# A nanobody against an HNH endonuclease

The starting design is a 119-residue nanobody whose three binding loops rest on a surface of helices and loops in an HNH endonuclease from Planctomycetota.

Target, possibly one domain of the protein: MAKCDEGYLCDVCGQPVERLFESDLYLRYVIGMLDPEVLHTTPERHTKCNPALAQFIVHEKFTPVECVGDFDKRNLDAAFVHQREQLVTRGYERLRELARLDLPIVDYPLPEFRGKFAR

Starting nanobody: QLQLVETGGGLVKPGGSLRLSCVVSGFKLGLYEMAWVRQAPGKELEWVSSIATFVGNIYYEDSVKGRFTISTDNAKNTLYLQMSSLKPEDTAVYYCARQGILTPELDYWGQGTQVTVSS

This is the structural model for those sequences.
Amino acid sequence: MAKCDEGYLCDVCGQPVERLFESDLYLRYVIGMLDPEVLHTTPERHTKCNPALAQFIVHEKFTPVECVGDFDKRNLDAAFVHQREQLVTRGYERLRELARLDLPIVDYPLPEFRGKFAR
Amino acid sequence: QLQLVETGGGLVKPGGSLRLSCVVSGFKLGLYEMAWVRQAPGKELEWVSSIATFVGNIYYEDSVKGRFTISTDNAKNTLYLQMSSLKPEDTAVYYCARQGILTPELDYWGQGTQVTVSS
Repeated sequence: MAKCDEGYLCDVCGQPVERLFESDLYLRYVIGMLDPEVLHTTPERHTKCNPALAQFIVHEKFTPVECVGDFDKRNLDAAFVHQREQLVTRGYERLRELARLDLPIVDYPLPEFRGKFAR
Repeated sequence: QLQLVETGGGLVKPGGSLRLSCVVSGFKLGLYEMAWVRQAPGKELEWVSSIATFVGNIYYEDSVKGRFTISTDNAKNTLYLQMSSLKPEDTAVYYCARQGILTPELDYWGQGTQVTVSS
């Protein structure tokens, strides 16, 4: 499974996605929101270029992202927002860990999601 | 009170089509991954299709690819399964279900709608 060797450009801003923890594609993968079979065919995107998801990253090393519109977390139920922040922030931390490790891609997801797409 | 209500099942001949609907109340469907799951007589539950519109993901089990289409209408808070080219082996009770946030498990289910494909 490729680390998107030929698809480094963000499909929103057109700039390179240079590090794993900047990748919306891999963020979605590690939190169980993307089937590994489509990793190499799904367009790459910066986390900051997907505010609907990135707004849920609450981390010292991540500049907060605001989402405007229908998915703005400030207008959503507080318990829902809390759970989504837990998941997405854990995913971001996972990506930062993975950037320093040499694991096979199948082992990238959070433990609770590793078997989700197994058939 | 969360509620998922499936409709649209019935008796249809092989090669026919049906559209299942799942009307959701108590949460915004577009914020969650939603699934269709079926159980044939005497068989285990089988995942059919999933959709997570907030991240743009759609998945199908191999046996239904090209024949079934999952979709949503967020304004009506309704999930659909368009089934075409139906075969006798598609006979099952079809359930609409929601994935929880922190795990891949389905946390809320509808009561199901019967689909019978028979001559």

Numbering is sequential along each chain, without an antibody scheme. All structures are computed, and every effect described reflects a model's assessment of the interface rather than a measurement.

In CDR1, L31 lies against target F71, L76 and F80, Y32 touches target F80, and E33 forms a salt bridge with target K116. CDR2 surrounds target M33: binder F54 and V55 pack against it, while N57 and Y59 hydrogen-bond to its backbone. In CDR3, I101 and L102 cover target F80, Q83 and L87, Q99 hydrogen-bonds to target K116, and P104 sits against target E112, F113 and K116.

Each variant is built on and compared with the reference, the best design so far.

## N57D/Q99R

The double swap N57D/Q99R ranks worse than the starting design. Binder position 57 trades its hydrogen bond to the target M33 backbone for a salt bridge with target R28. At 99, arginine replaces a hydrogen bond to target K116 with a positive charge beside that lysine. Repulsion is a plausible cause, although this variant alone cannot separate the swaps.

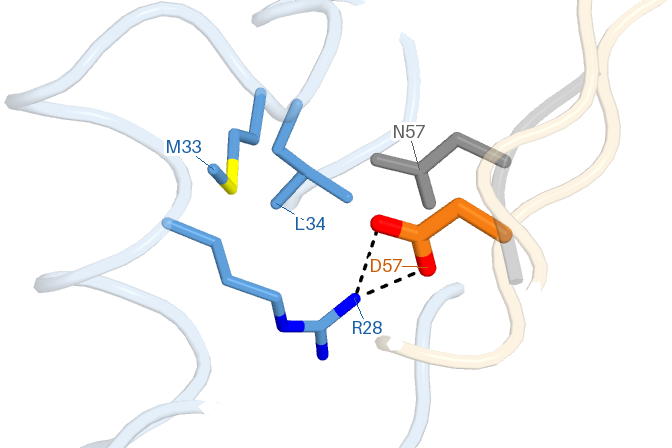
N57D beside target R28, M33 and L34, with the old side chain gray, the new one orange and target residues blue. These views use one predicted model apiece and draw its polar contacts as dashes; the text goes by what most predictions agree on, which may be fewer bonds.

## T53D

T53D leaves predicted binding about the same and is not kept. Neither threonine nor aspartate at this CDR2 position makes lasting contact with the target, which probably explains the indifference.

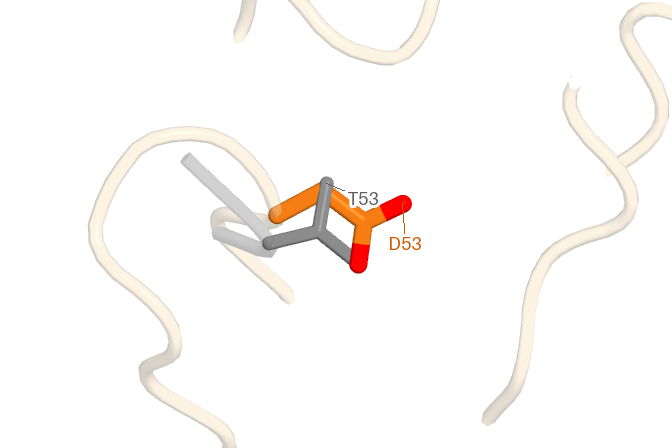
T53D, with no target residue near enough to be drawn.

## N57D

Alone, N57D ranks level with the starting design, which remains the reference. The salt bridge to target R28 appears to offset the lost hydrogen bond to the target M33 backbone. This points to Q99R as the source of the earlier loss.

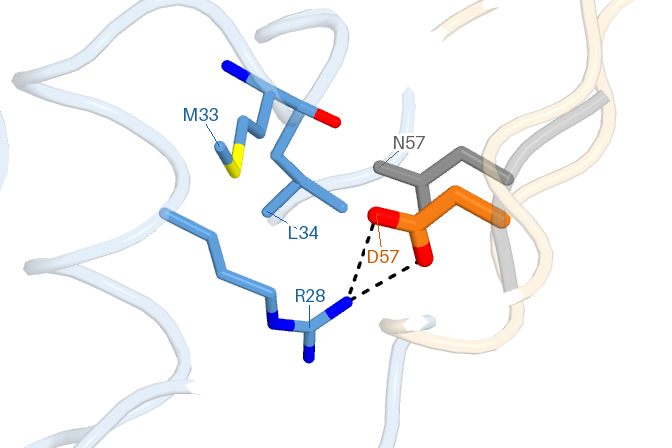
N57D with target R28, M33 and L34.

## N57Q

N57Q is predicted to improve binding and becomes the reference. Asparagine bonds to the target M33 backbone, whereas glutamine lies along target M33 and L34 and bonds to the backbone of D35. The extra methylene seems to add packing while preserving an amide that can pair with the loop's main chain.

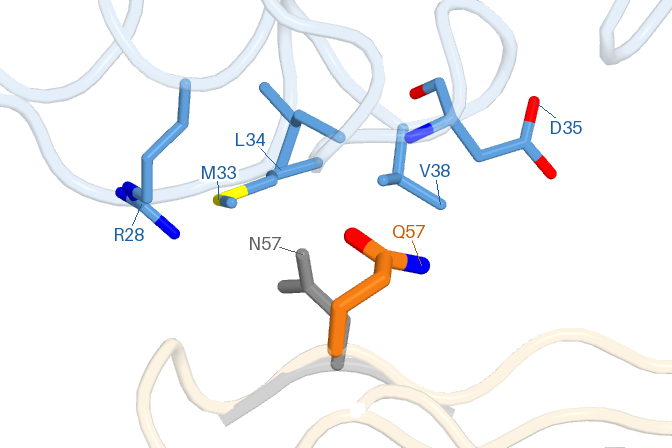
N57Q with target R28, M33, L34 and D35.

## T53Y

With T53Y, the modelled interface holds steady, and the reference stands. Tyrosine reaches target F71, where threonine has no consistent partner, but a new aromatic contact does not guarantee a predicted gain.

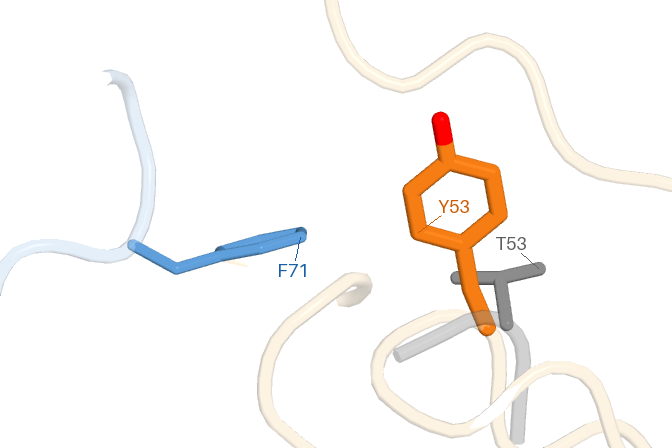
T53Y beside target F71.

## P104Y

P104Y brings a large predicted loss. Tyrosine retains proline's contacts with target E112, F113 and K116 and adds G115, so the contacts do not explain the result. Proline restricts its own backbone and may be holding CDR3 in a suitable shape.

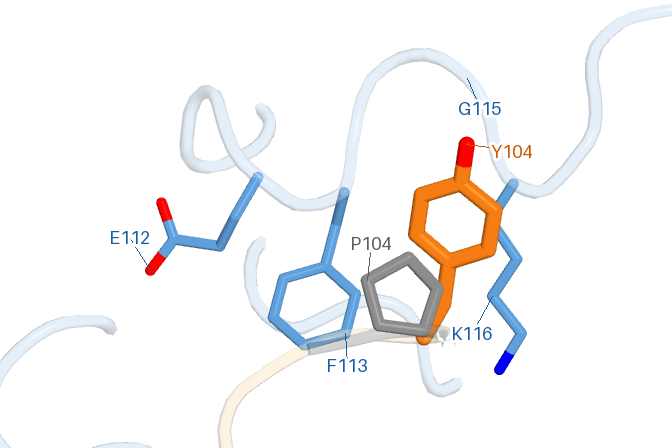
P104Y with target E112, F113, G115 and K116.

## Q99D/L102I

Q99D/L102I ranks far worse. In the reference, binder Q99 hydrogen-bonds to target K116, and binder L102 rests on target Q83 and L87. The variant cannot be placed reliably on the target, so its contacts are unknown, and neither the new charge nor the altered branching can be singled out.

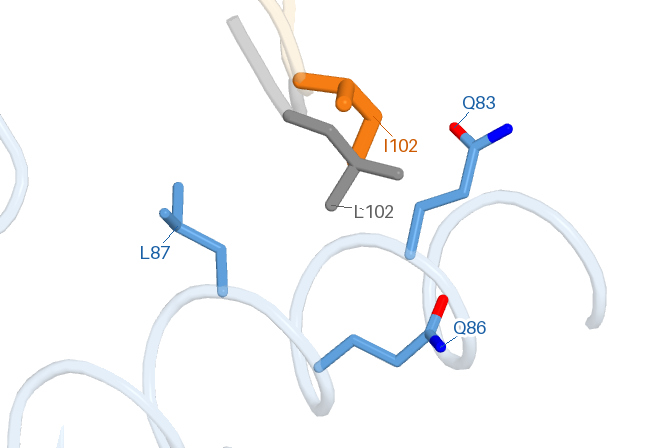
L102I with target Q83, Q86 and L87.

## A52Q

The modelled interface improves with A52Q, which joins N57Q in the reference. Alanine makes no steady contact, but glutamine packs against target M33 and hydrogen-bonds to its backbone. Its neighbours adjust: binder Q57 now bonds to target R28, and binder Y59 gains contacts with the target M33 backbone and L34.

This closer engagement of the loop apparently outweighs the loss of binder V55's contact with target M33 and of a salt bridge between binder K65 and target E37.

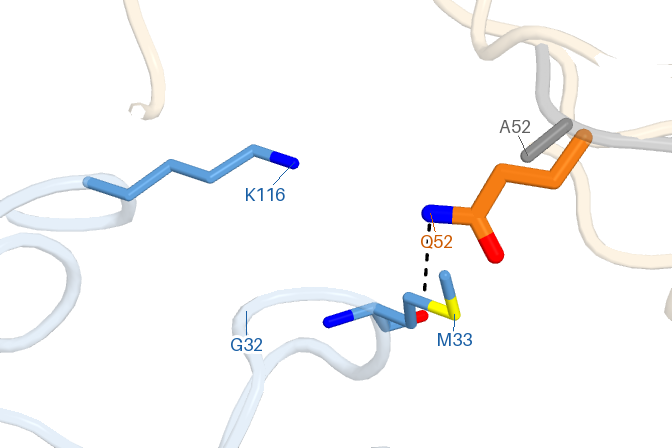
A52Q with target G32, M33 and K116.

## I101T/T103I

I101T/T103I is predicted to impair binding severely. Binder I101 spans target F80, Q83 and L87, while the smaller, polar threonine touches only Q83. At 103, isoleucine loses threonine's glancing contact with target F113, and binder L102 also leaves target L87. Reduced nonpolar cover of the helix is a likely cause, though either swap could contribute.

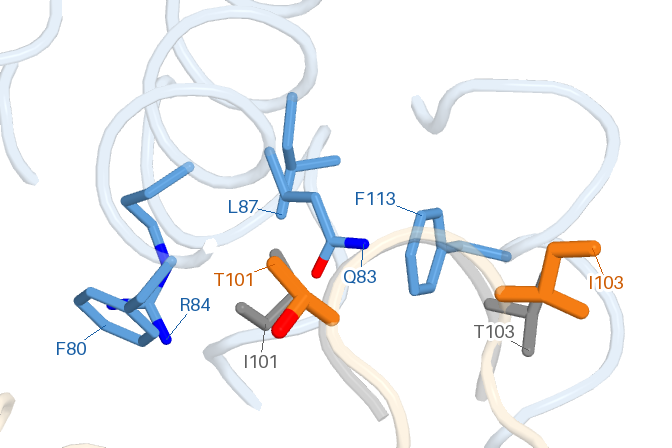
I101T/T103I with target F80, Q83, L87 and F113.

## Q57W

Q57W ranks worse than the reference. Tryptophan lies against target D35 and F117 but gives up the hydrogen bond to target R28. Despite fresh packing elsewhere, binder Q52 loses its bond to the target M33 backbone, and binder F54 leaves target M33 and R84. The bulky ring seems to disturb the fit of its CDR2 neighbours.

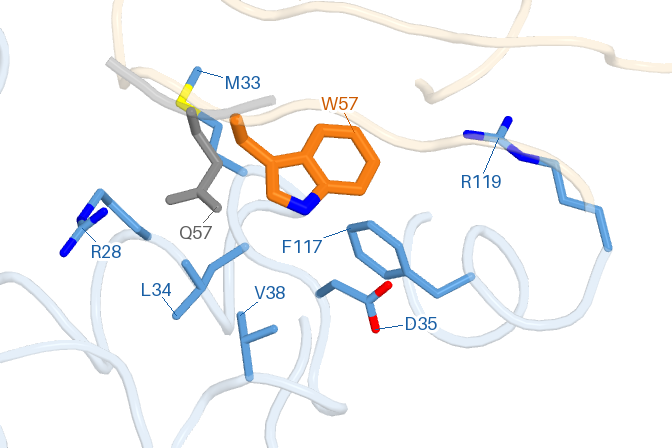
Q57W with target R28, M33, D35 and F117.

## Q99D

With Q99D alone, the modelled interface deteriorates sharply. A salt bridge replaces the hydrogen bond to target K116, yet binder Y59 loses target F117 and binder L102 loses target L87. The shorter side chain may shift the loops, or its charge may be costly to remove from water. Q99D could thus account for the earlier Q99D/L102I loss, although L102I remains untested alone.

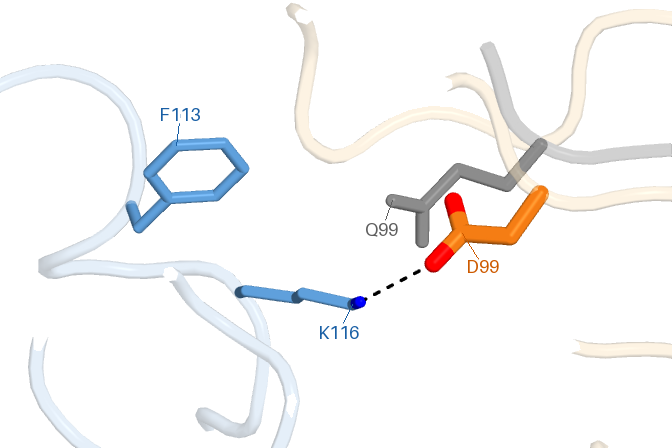
Q99D with target F113 and K116.

## Y32M

A large predicted loss follows from Y32M. Both side chains touch target F80, but a flexible methionine may substitute poorly for a flat aromatic ring. The changes extend to CDR2, where binder Q57 and Y59 lose their hydrogen bonds to target R28 and M33, respectively. This suggests that tyrosine helps seat the whole binder.

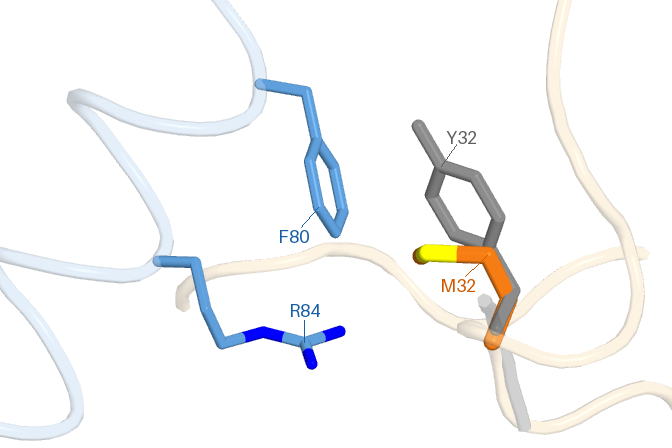
Y32M with target F80 and R84.

## P104T

P104T ranks far worse. Threonine still meets target F113 and K116 but loses E112. Since both a large aromatic and a small polar replacement fare badly, the important feature is probably proline's compact, constrained ring.

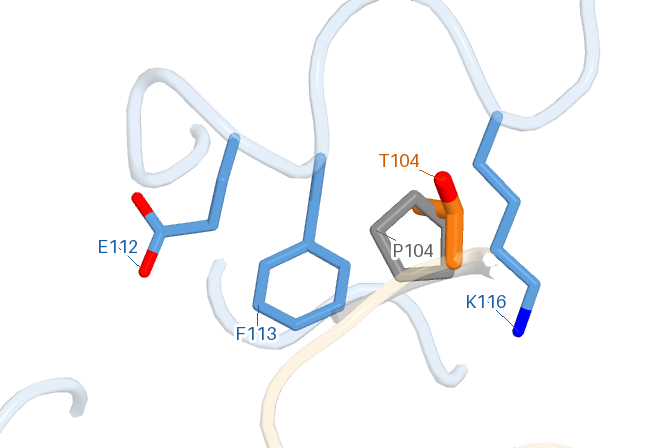
P104T with target E112, F113 and K116.

## K28R/L102Q

K28R/L102Q gives a predicted gain, and both swaps enter the reference. At binder position 28, lysine only grazes target L76, whereas arginine hydrogen-bonds to the target D70 backbone. At 102, glutamine keeps leucine's packing against target Q83 and L87 and adds a hydrogen bond to Q86. Either new bond may outweigh binder F54's lost contact with target R84, but neither swap is tested alone.

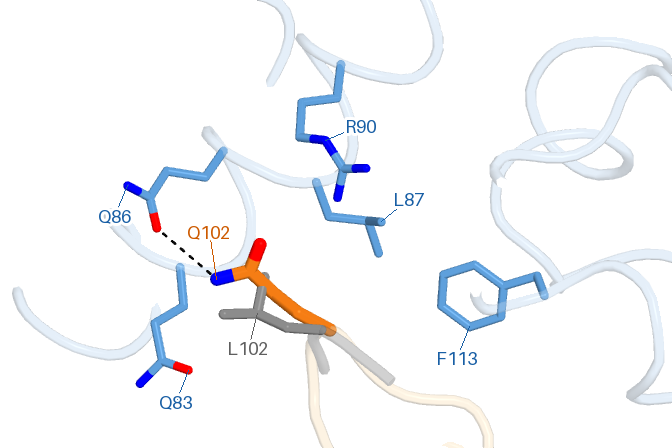
L102Q with target Q83, Q86, L87 and R90.

## T53Y/Q57D

T53Y/Q57D is predicted to impair binding. Tyrosine again reaches target F71, and aspartate turns the hydrogen bond with target R28 into a salt bridge. However, binder Y59 loses its bond to the target D35 backbone and its packing against F117. Earlier variants make Q57D the likelier cause: T53Y is neutral alone, and aspartate at 57 only matches asparagine, which glutamine surpasses.

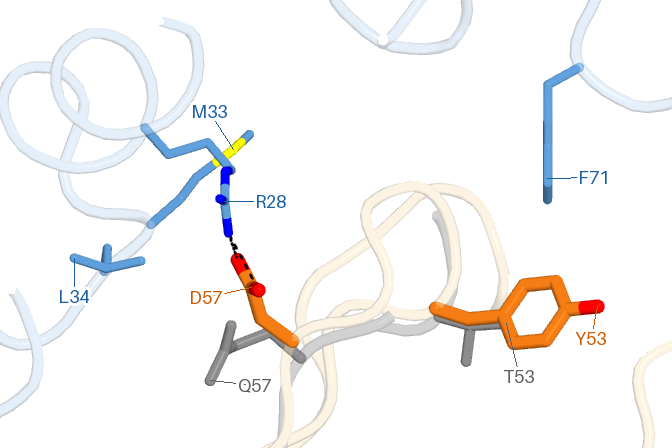
T53Y/Q57D with target R28, M33, L34 and F71.

## E33D/I101P

The modelled interface deteriorates greatly with E33D/I101P. In the reference, binder E33 pairs with target K116, and binder I101 lies on target F80, Q83 and R84. No dependable arrangement emerges for the variant. A shorter acid might miss the lysine, and proline might distort CDR3, but both ideas are conjecture.

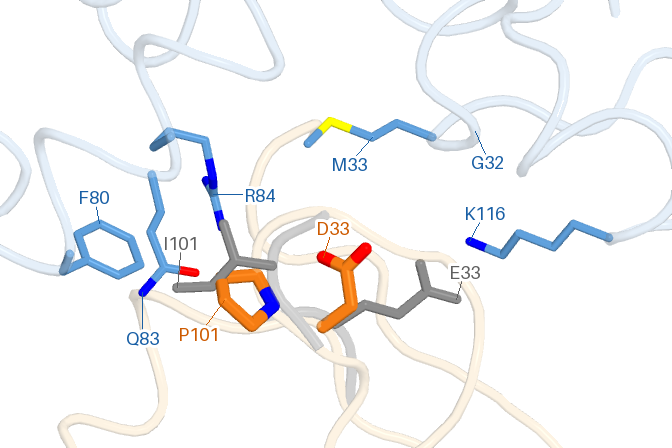
E33D/I101P laid onto the reference pose, with target F80, Q83, R84 and K116.

## Q99E/I101L

Q99E/I101L ranks worse and is not kept. Glutamate forms a salt bridge with target K116 in place of a hydrogen bond, while leucine keeps target F80 and Q83 but loses R84. Binder Q102 gives up target Q86 and L87 for a bond to the Q83 backbone. The swaps cannot be separated, but again an acid at 99 brings no net predicted gain.

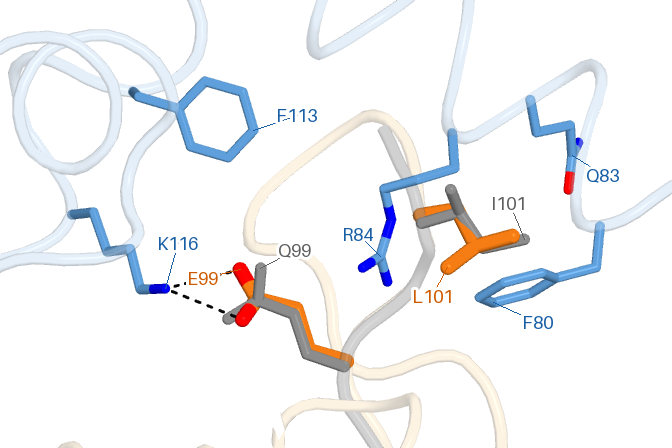
Q99E/I101L with target F80, Q83, R84 and K116.

## The resulting design: K28R/A52Q/N57Q/L102Q

The best design overall carries K28R/A52Q/N57Q/L102Q. It ranks far better than the start, and its interface is predicted with confidence.

Final nanobody: QLQLVETGGGLVKPGGSLRLSCVVSGFRLGLYEMAWVRQAPGKELEWVSSIQTFVGQIYYEDSVKGRFTISTDNAKNTLYLQMSSLKPEDTAVYYCARQGIQTPELDYWGQGTQVTVSS

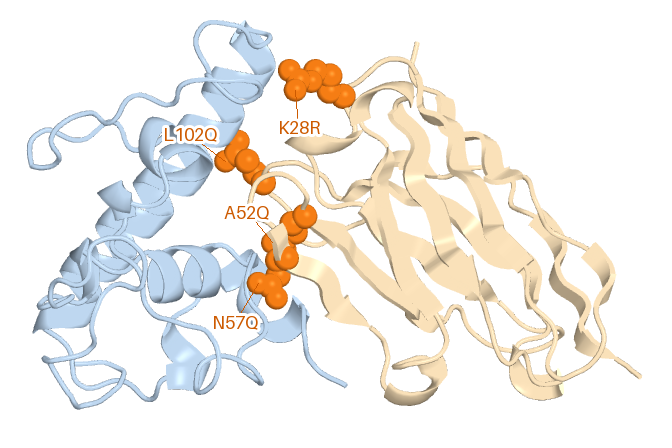
The final complex, with the target pale blue, the binder pale orange and side chains that differ from the start as orange spheres.

## What this target wants from a binder

Around the target's M33–D35 loop and R28, the predictions favor long, neutral amides: glutamines at binder 52 and 57, beside a Y59 that bonds to the loop's backbone. Aspartate and tryptophan at 57 appear less suitable, and neither swap at binder 53 helps.

On the target helix bearing F80, they favor an aromatic Y32 in the binder, accompanied by nonpolar L31 and I101, although 31 is never varied and 101 changes only alongside other swaps. Binder R28 and Q102 are favored as a pair, adding hydrogen bonds to target D70 and Q86.

Near target K116, they favor keeping binder E33 as the charged partner, neutral glutamine at 99 and proline at 104, with the evidence for E33 the least direct. They argue against either charge at 99, against replacing that proline, and against adding a salt bridge or bulky ring at the expense of neighbouring contacts.